The target is a DUF982 domain-containing protein from Mesorhizobium, or possibly one domain of it: MRSFSSPVYVRTDRLGLCYGVDHVQKAAEQLRKWSKRGPRWHKAMILCQSALEGDPIDPQIIRKAFQAAAKEADMLFPSD

The starting binder is a nanobody of 118 residues: QVQLQESGGGLVQAGGSLRLSCAGSGRTLSDFIVAWFRQAPGKEREFVSSIYVSSGITVYRDSVKGRFTIARDNAANAVYLQMNSLKPEDTAVYYCAANDVDILKKYWGQGTQVTVSS

Predicted starting complex, target first:
């Protein structure tokens, strides 16, 4: 299982708490929960599912796609 | 479960066009992201294009943008890939896949050969 270079932090159902997404399986599990499913979500989901089937996809490409999907869905936790 | 049947492949000269079809049975394709992948001999399978059938939102691999168009036909329960300006490097077996994003399960067709001669 190949990890992201650093976690992508996403909102939880508890205000002020975040969840760190640091590999592809966690990213896919988060994506399926989100109701905002625009173009960035679409791309991230395809990449995650391809990687989970064993396609050799650079996990940093998946991290970038997942982060964009999180921002699109307003799920990205402020990291600064 | 969903079953997928691809069609429309064949031999074409460079610069030509083909239209691939992915027909679904068992379930409506509106439940899925439907994607085209391709695999050339000795190479890894690669993403080509996809459509989230319920929303109509599309994604394309950069190398096919402007040349390939993915579209849905809900009445036929099918997705099409219009491939224009074909190049020899587009030669591959093209696979249709239906991705059930709620249970994280993917269903594959059997593939259709596309051969582009120079």
């Amino acid at each position: 299982m190949r990890s992201f270079s650093s976690p992508v932090y996403v909102r939880t159902d508890r205000l002020g708490l975040c969840y760190g997404v640091d590999h592809v399986q966690k990213a896919a599990e988060q994506l399926r929960k989100w109701s905002k499913r625009g173009p960035r979500w679409h791309k991230a989901m395809i990449l995650c599912q391809s990687a989970l089937e064993g396609d050799p996809i650079d996990p940093q490409i998946i991290r970038k796609a997942f982060q964009a999907a999180a921002k699109e869905a307003d799920m990205l936790f402020p990291s600064d | 479960q969903v079953q997928l049947q691809e069609s429309g492949g064949g031999l074409v000269q460079a610069g030509g066009s083909l239209r691939l079809s992915c027909a679904g049975s068992g379930r409506t394709l509106s439940d899925f992201i439907v994607a085209w992948f391709r695999q050339a001999p000795g190479k890894e399978r690669e993403f080509v294009s996809s459509i989230y059938v319920s929303s109509g939102i599309t994604v394309y691999r950069d190398s096919v943008k402007g040349r390939f168009t993915i579209a849905r036909d809900n009445a036929a329960n099918a997705v099409y890939l219009q491939m224009n300006s074909l190049k020899p490097e587009d030669t591959a077996v093209y696979y249709c896949a239906a991705n059930d994003v709620d249970i994280l399960k993917k269903y594959w067709g059997q593939g259709t050969q596309v051969t582009v001669s120079s």

Residues are numbered sequentially along each chain, without an antibody numbering scheme. The site is mostly helical. The target presents Ala28 and Arg32 on one helical stretch, Arg37 in a loop, and Trp41, His42, Met45, Ile46, Gln49 and Glu53 along a second helical stretch. The nanobody meets this mix of nonpolar and charged side chains with all three CDRs and part of its framework.

All structures and binding outcomes here come from computation, and none has been measured. Each variant is compared with the template, the best design so far, and all replacements are in the binder.

Leu104Ser/Lys105Trp, in CDR3, is predicted to bind far more weakly than the starting design. Leu104 rests against the target's Ala28, Arg32 and Met45, whereas Lys105 only grazes target Gln49. The variant has no reliable modelled pose. Serine gives up most of leucine's nonpolar surface and tryptophan adds bulk next door, so either could be responsible.

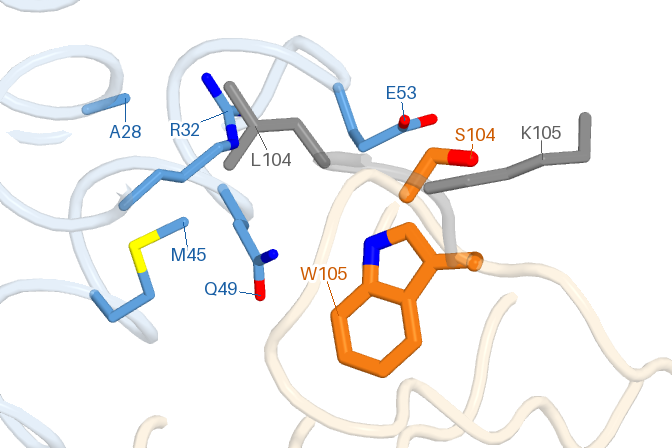
Leu104Ser/Lys105Trp near target Ala28, Arg32, Met45, Gln49 and Glu53, with old side chains in gray, new ones in orange and target residues in blue. Throughout, dashed lines are the polar contacts of just the one model drawn; the description keeps to bonds found in a majority of the models.

Asp102Pro/Ile103Thr, also in CDR3, outperforms the template in silico. Asp102 makes a salt bridge with target Arg37 and a backbone hydrogen bond to target Arg32. Proline gives up the salt bridge and keeps the backbone bond, while position 103 has no steady target contact as either residue. Proline may stiffen the loop in a useful shape, and threonine may suit solvent better than isoleucine, but their effects cannot be separated. Both are carried forward in the new template.

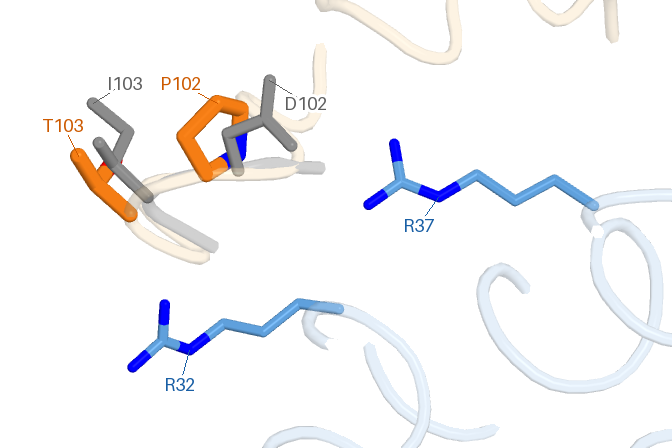
Asp102Pro/Ile103Thr with target Arg32 and Arg37.

With Leu104Phe/Lys106Trp, predicted binding is much worse. In this template, Leu104 lies against target Ala28, Glu29 and Arg32, and Lys106 leans on target Gln49 and Glu53, forming a salt bridge with the latter. The variant removes that charge pair and puts two large rings into CDR3, and the model cannot place it with confidence.

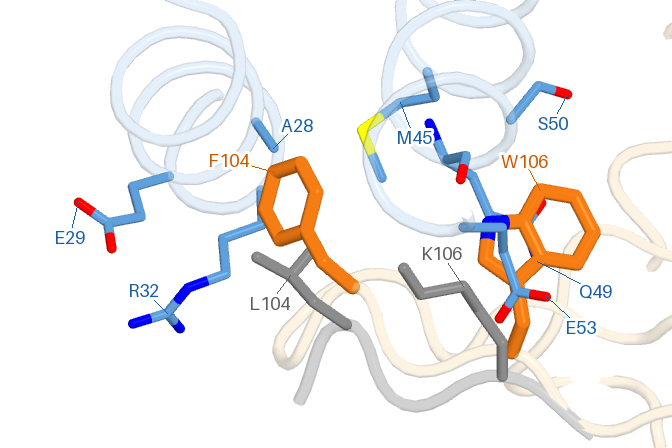
Leu104Phe/Lys106Trp laid onto the template's pose, with target Ala28, Glu29, Arg32, Met45, Gln49 and Glu53.

Tyr52Leu/Leu104Phe underperforms by a wide margin in silico. Tyr52, in CDR2, hydrogen-bonds to target Arg37 and lies against both that residue and target Trp41. Leucine has neither the hydroxyl nor the flat ring. With the Leu104 contact on the target's Ala28 to Arg32 stretch altered as well, two parts of the interface change at once, and no dependable pose emerges.

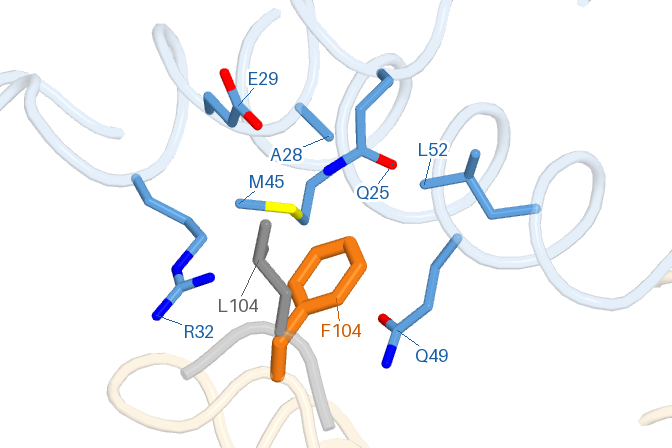
The Leu104Phe replacement with target Ala28, Glu29, Arg32, Met45, Gln49 and Leu52.

Val59Thr/Asn99Phe is predicted to bind far worse than the template. Val59 in CDR2 touches target His42, and Asn99 in CDR3 touches target Gln49. Threonine keeps valine's shape but makes it more polar, while phenylalanine puts a large nonpolar ring where a small amide faces another amide. The variant's placement is uncertain, and the loss cannot be assigned to either replacement.

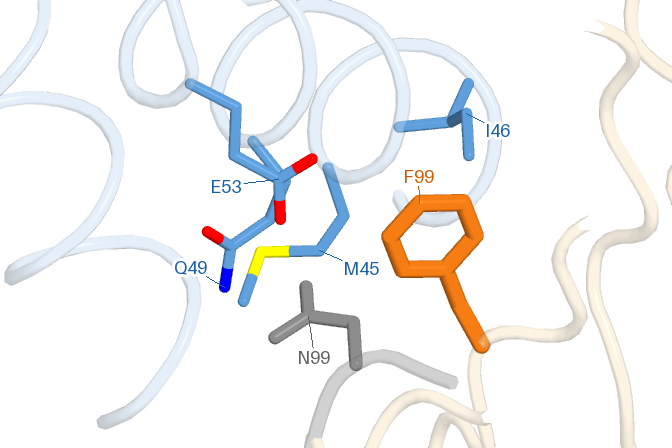
The Asn99Phe replacement with target Met45, Ile46, Gln49 and Glu53.

Lys106Trp alone is predicted to bind much more weakly. Tryptophan cannot reproduce the lysine's salt bridge with target Glu53, and no trustworthy pose shows what it might do instead. In this template, that one replacement is enough to unsettle the modelled complex, perhaps through the lost charge or the added bulk.

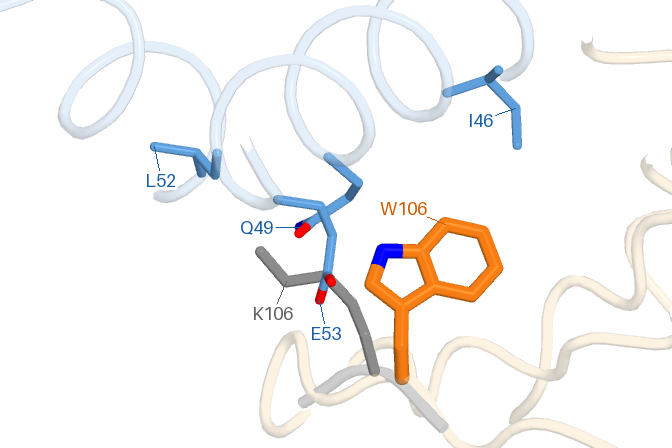
Lys106Trp with target Ile46, Gln49, Leu52 and Glu53.

On its own, Leu104Phe underperforms the template in silico. The ring keeps leucine's contacts with target Ala28 and Arg32, leaves Glu29, and reaches Met45, Gln49 and Leu52. Elsewhere, binder Ser50 loses touch with target Ile46, and framework Trp108 loses its hydrogen bond and packing with target Glu53. The larger side chain seems to gain local contact at the cost of how the rest of the nanobody sits.

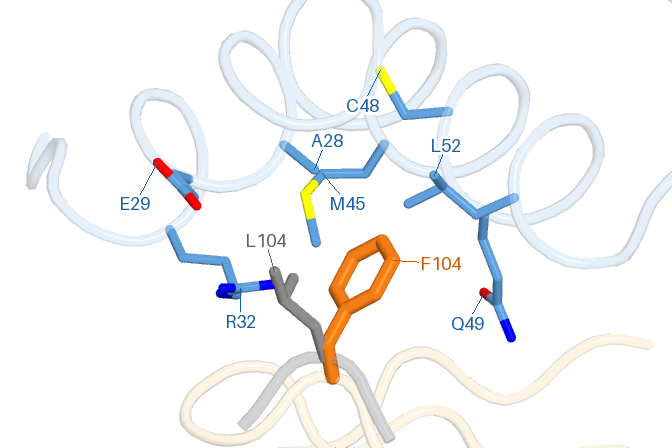
Leu104Phe with target Ala28, Glu29, Arg32, Met45, Gln49 and Leu52.

For Tyr52Leu/Val101Tyr, the prediction is far weaker binding. Val101, in CDR3, fits against target Arg32, Trp41 and Met45, close to where binder Tyr52 meets Arg37 and Trp41. The variant removes one aromatic ring from this area and introduces another from a different loop, and it yields no reliable pose. Tyrosine may be too large for the space that valine occupies.

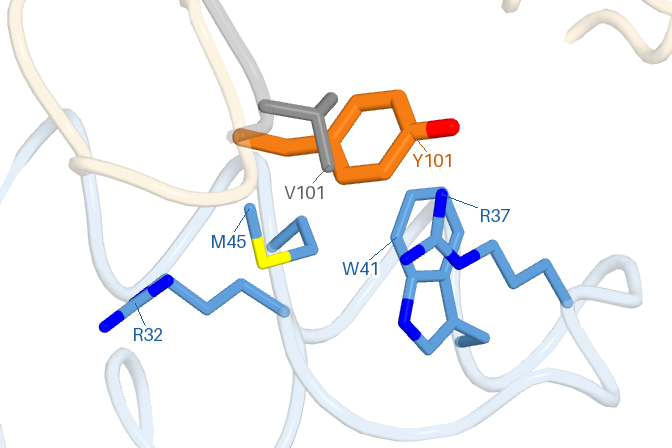
The Val101Tyr replacement laid onto the template's pose, with target Arg32, Arg37, Trp41 and Met45.

Tyr52Leu by itself is predicted to bind worse. Leucine still touches target Trp41 but loses both the hydrogen bond and the packing with target Arg37. New contacts appear, from binder Ser50 to target His42, Leu104 to target Met45, and Lys106 to the target's own Ser50 through a hydrogen bond, but they do not make up the difference. This suggests that tyrosine's hold on Arg37 matters. The loss is milder than with Leu104Phe or Val101Tyr alongside, so each of those appears to add a cost.

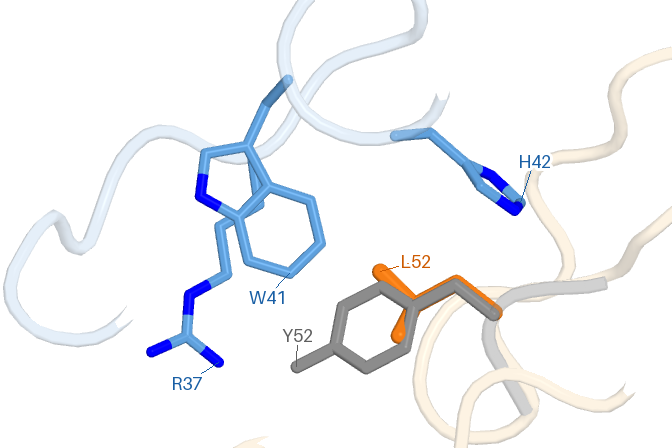
Tyr52Leu with target Arg37, Trp41 and His42.

Ser50Thr, in CDR2, underperforms heavily in silico. The binder's Ser50 hydrogen-bonds to target His42 and sits against target Ile46. Threonine retains the hydroxyl and adds only a methyl group, yet the model no longer settles on a pose. A plausible reading is that this spot has no room for a branched side chain, or that branching turns the hydroxyl away from the histidine.

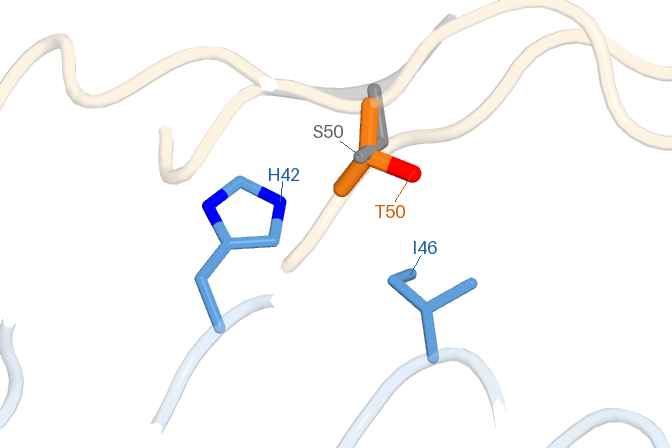
Ser50Thr laid onto the template's pose, with target His42 and Ile46.

Ile57Ser, in CDR2, is predicted to bind far more tightly. Isoleucine lies on target Gly38 and Pro39 and makes a backbone hydrogen bond to target His42. Serine leaves Gly38 and Pro39, keeps the backbone bond, and adds side-chain hydrogen bonding and packing with His42. Binder Tyr52 also gains contact with His42 and Val59 with target Ile46, while CDR1's Ile33 loses Ile46. A small polar residue probably lets CDR2 close around the histidine. This variant becomes the template.

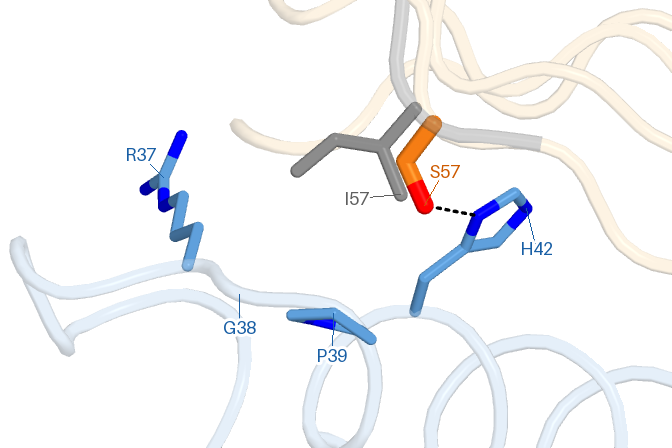
Ile57Ser with target Arg37, Gly38, Pro39 and His42.

Leu104Gln is predicted to bind more weakly than this template. Leucine here touches target Ala28 and Arg32, and glutamine keeps only Arg32. Also lost are the salt bridge from framework Arg45 to target Glu53, and the contacts of binder Ser50 with target Ile46 and Val101 with target Arg32. A polar amide is probably a poor match for alanine's methyl group. As with phenylalanine, the effects spread well beyond position 104.

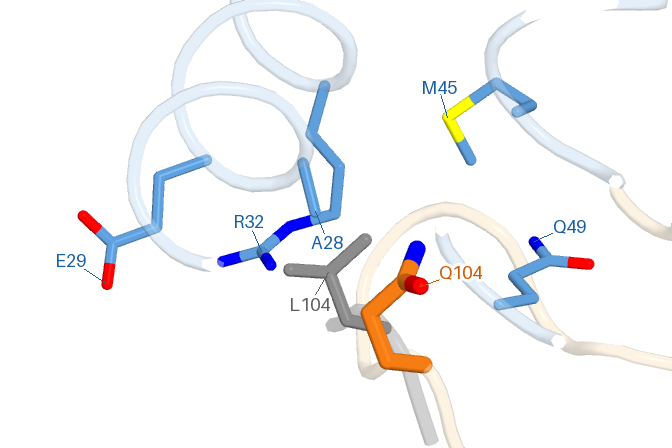
Leu104Gln with target Ala28, Glu29, Arg32, Met45 and Gln49.

Predicted binding is far worse for Ile33Asn/Pro102Arg. Ile33 covers target Trp41, His42 and Met45, a largely nonpolar patch that asparagine would be expected to suit poorly. Pro102 makes the backbone hydrogen bond to target Arg32, and an arginine there would loosen the loop and bring positive charge near target Arg32 and Arg37. Either could explain why the variant has no credible pose.

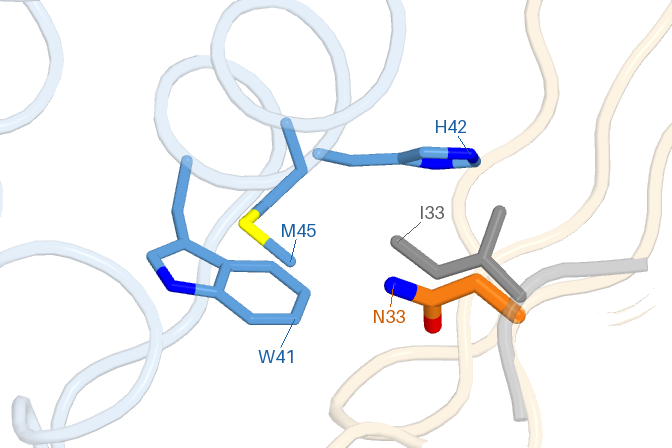
The Ile33Asn replacement laid onto the template's pose, with target Trp41, His42 and Met45.

Lys106Trp, now made in the template containing Ser57, outperforms that template in silico. Lysine here contacts only target Glu53, through packing and a salt bridge. Tryptophan spreads across target Ile46, Gln49 and Glu53 and hydrogen-bonds to the backbone of Gln49, while binder Leu104 gains contact with target Met45 and Gln49. This broader fit apparently outweighs the loss of the Glu53 salt bridges from both Lys106 and binder Arg45, and of Val59's contact with target Ile46.

The earlier Lys106Trp single variant, which underperforms badly in silico, differs from this one only in having Ile57. A firmer CDR2 hold on target His42 may make the exchange affordable, though the contacts do not establish this. Trp106 joins the template.

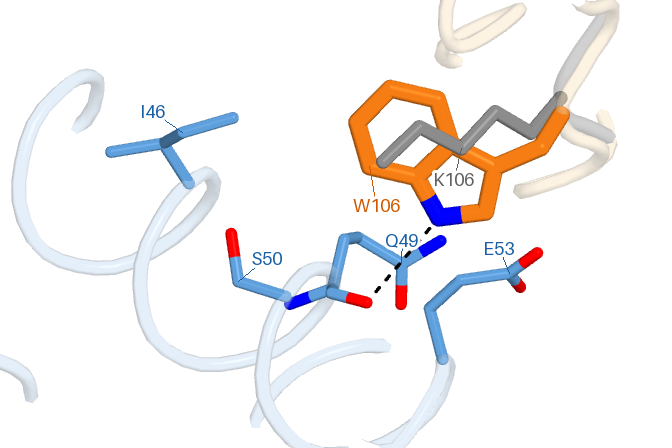
Lys106Trp with target Ile46, Gln49, Ser50 and Glu53.

Val34Phe/Val101Tyr is predicted to bind much worse. Val34 in CDR1 has no steady target contact, and Val101 now sits against target Arg32 and Trp41. The modelled placement becomes unreliable. Phenylalanine could disturb the nanobody's own packing, and tyrosine could crowd the interface, but this pair does not distinguish the two.

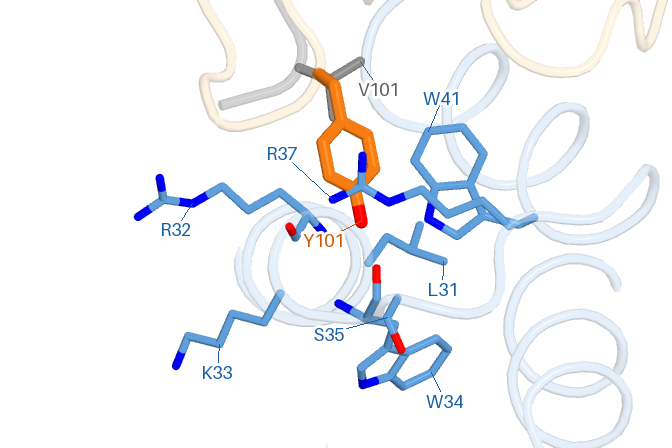
The Val101Tyr replacement laid onto the template's pose, with target Arg32, Trp34, Arg37 and Trp41.

In silico, Val101Tyr/Leu104Phe underperforms the template by a large margin. Leu104 now touches target Ala28, Glu29, Arg32, Met45 and Gln49, with a backbone hydrogen bond to Gln49, and it shares Arg32 with binder Val101. Enlarging both side chains probably overfills this region, although there is no dependable pose to confirm it.

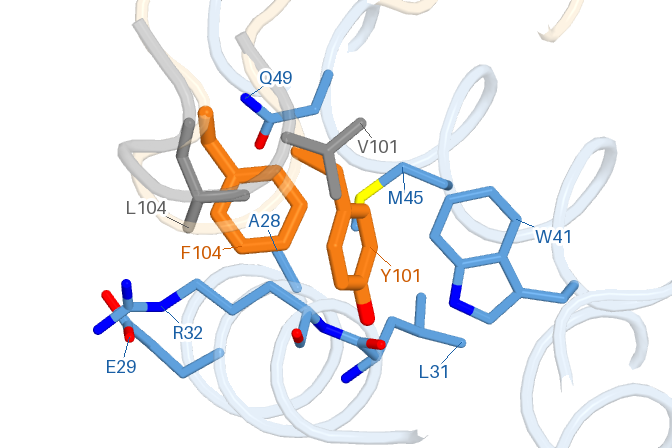
Val101Tyr/Leu104Phe laid onto the template's pose, with target Ala28, Glu29, Arg32, Trp41, Met45 and Gln49.

Leu104Asn is predicted to bind far more weakly. Asparagine resembles leucine in shape, but it puts a polar amide against target Ala28, Met45 and their neighbours, and the model loses confidence in the complex. Taken with the glutamine and phenylalanine variants, this suggests that position 104 needs both leucine's nonpolar character and its moderate size.

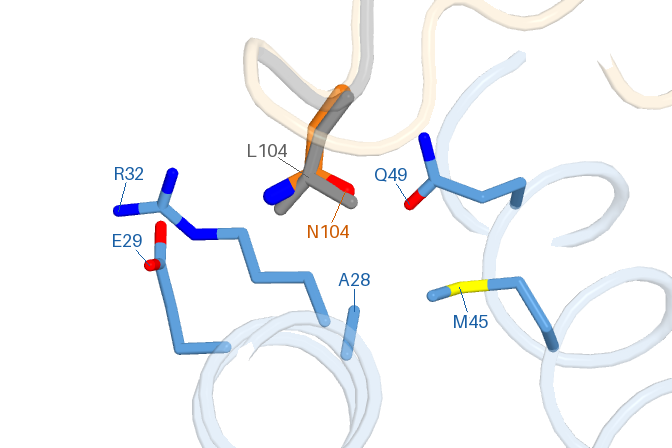
Leu104Asn laid onto the template's pose, with target Ala28, Glu29, Arg32, Met45 and Gln49.

The best design overall carries Ile57Ser/Asp102Pro/Ile103Thr/Lys106Trp. It has a confidently modelled interface and is predicted to bind far more tightly than the starting nanobody.

Its sequence is: QVQLQESGGGLVQAGGSLRLSCAGSGRTLSDFIVAWFRQAPGKEREFVSSIYVSSGSTVYRDSVKGRFTIARDNAANAVYLQMNSLKPEDTAVYYCAANDVPTLKWYWGQGTQVTVSS

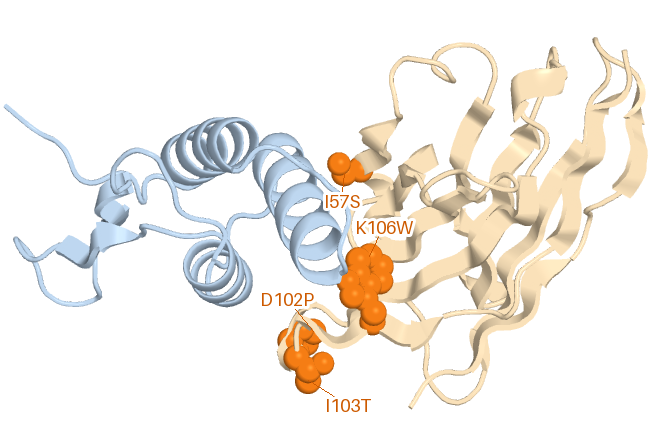
The whole final complex, with the target in pale blue, the binder in pale orange and the side chains that differ from the start as orange spheres.

The predictions favor a binder that surrounds target His42 with small hydrogen-bonding side chains, serine at both 50 and 57, and holds target Arg37 and Trp41 with a tyrosine at 52. In CDR3 they favor leucine at 104, spanning target Ala28, Arg32 and Met45, and Pro102 together with Thr103. Tryptophan at 106, lying along target Ile46, Gln49 and Glu53, is favored only with Ser57 in place. Binder Ile33 and Val101 cover target Trp41 and are best kept compact and nonpolar, though neither is replaced alone. Framework Phe47 on target Ile46 and Trp108 on target Glu53 support the modelled interface but are untested.

The predictions argue against threonine at binder position 50, leucine at 52, and polar or aromatic residues at 104. Every variant containing Tyr101 also fares poorly, always alongside another replacement. The starting salt bridges to target Arg37 and Glu53 appear dispensable once the surrounding fit is good, and extra bulk or contact does not by itself improve predicted binding.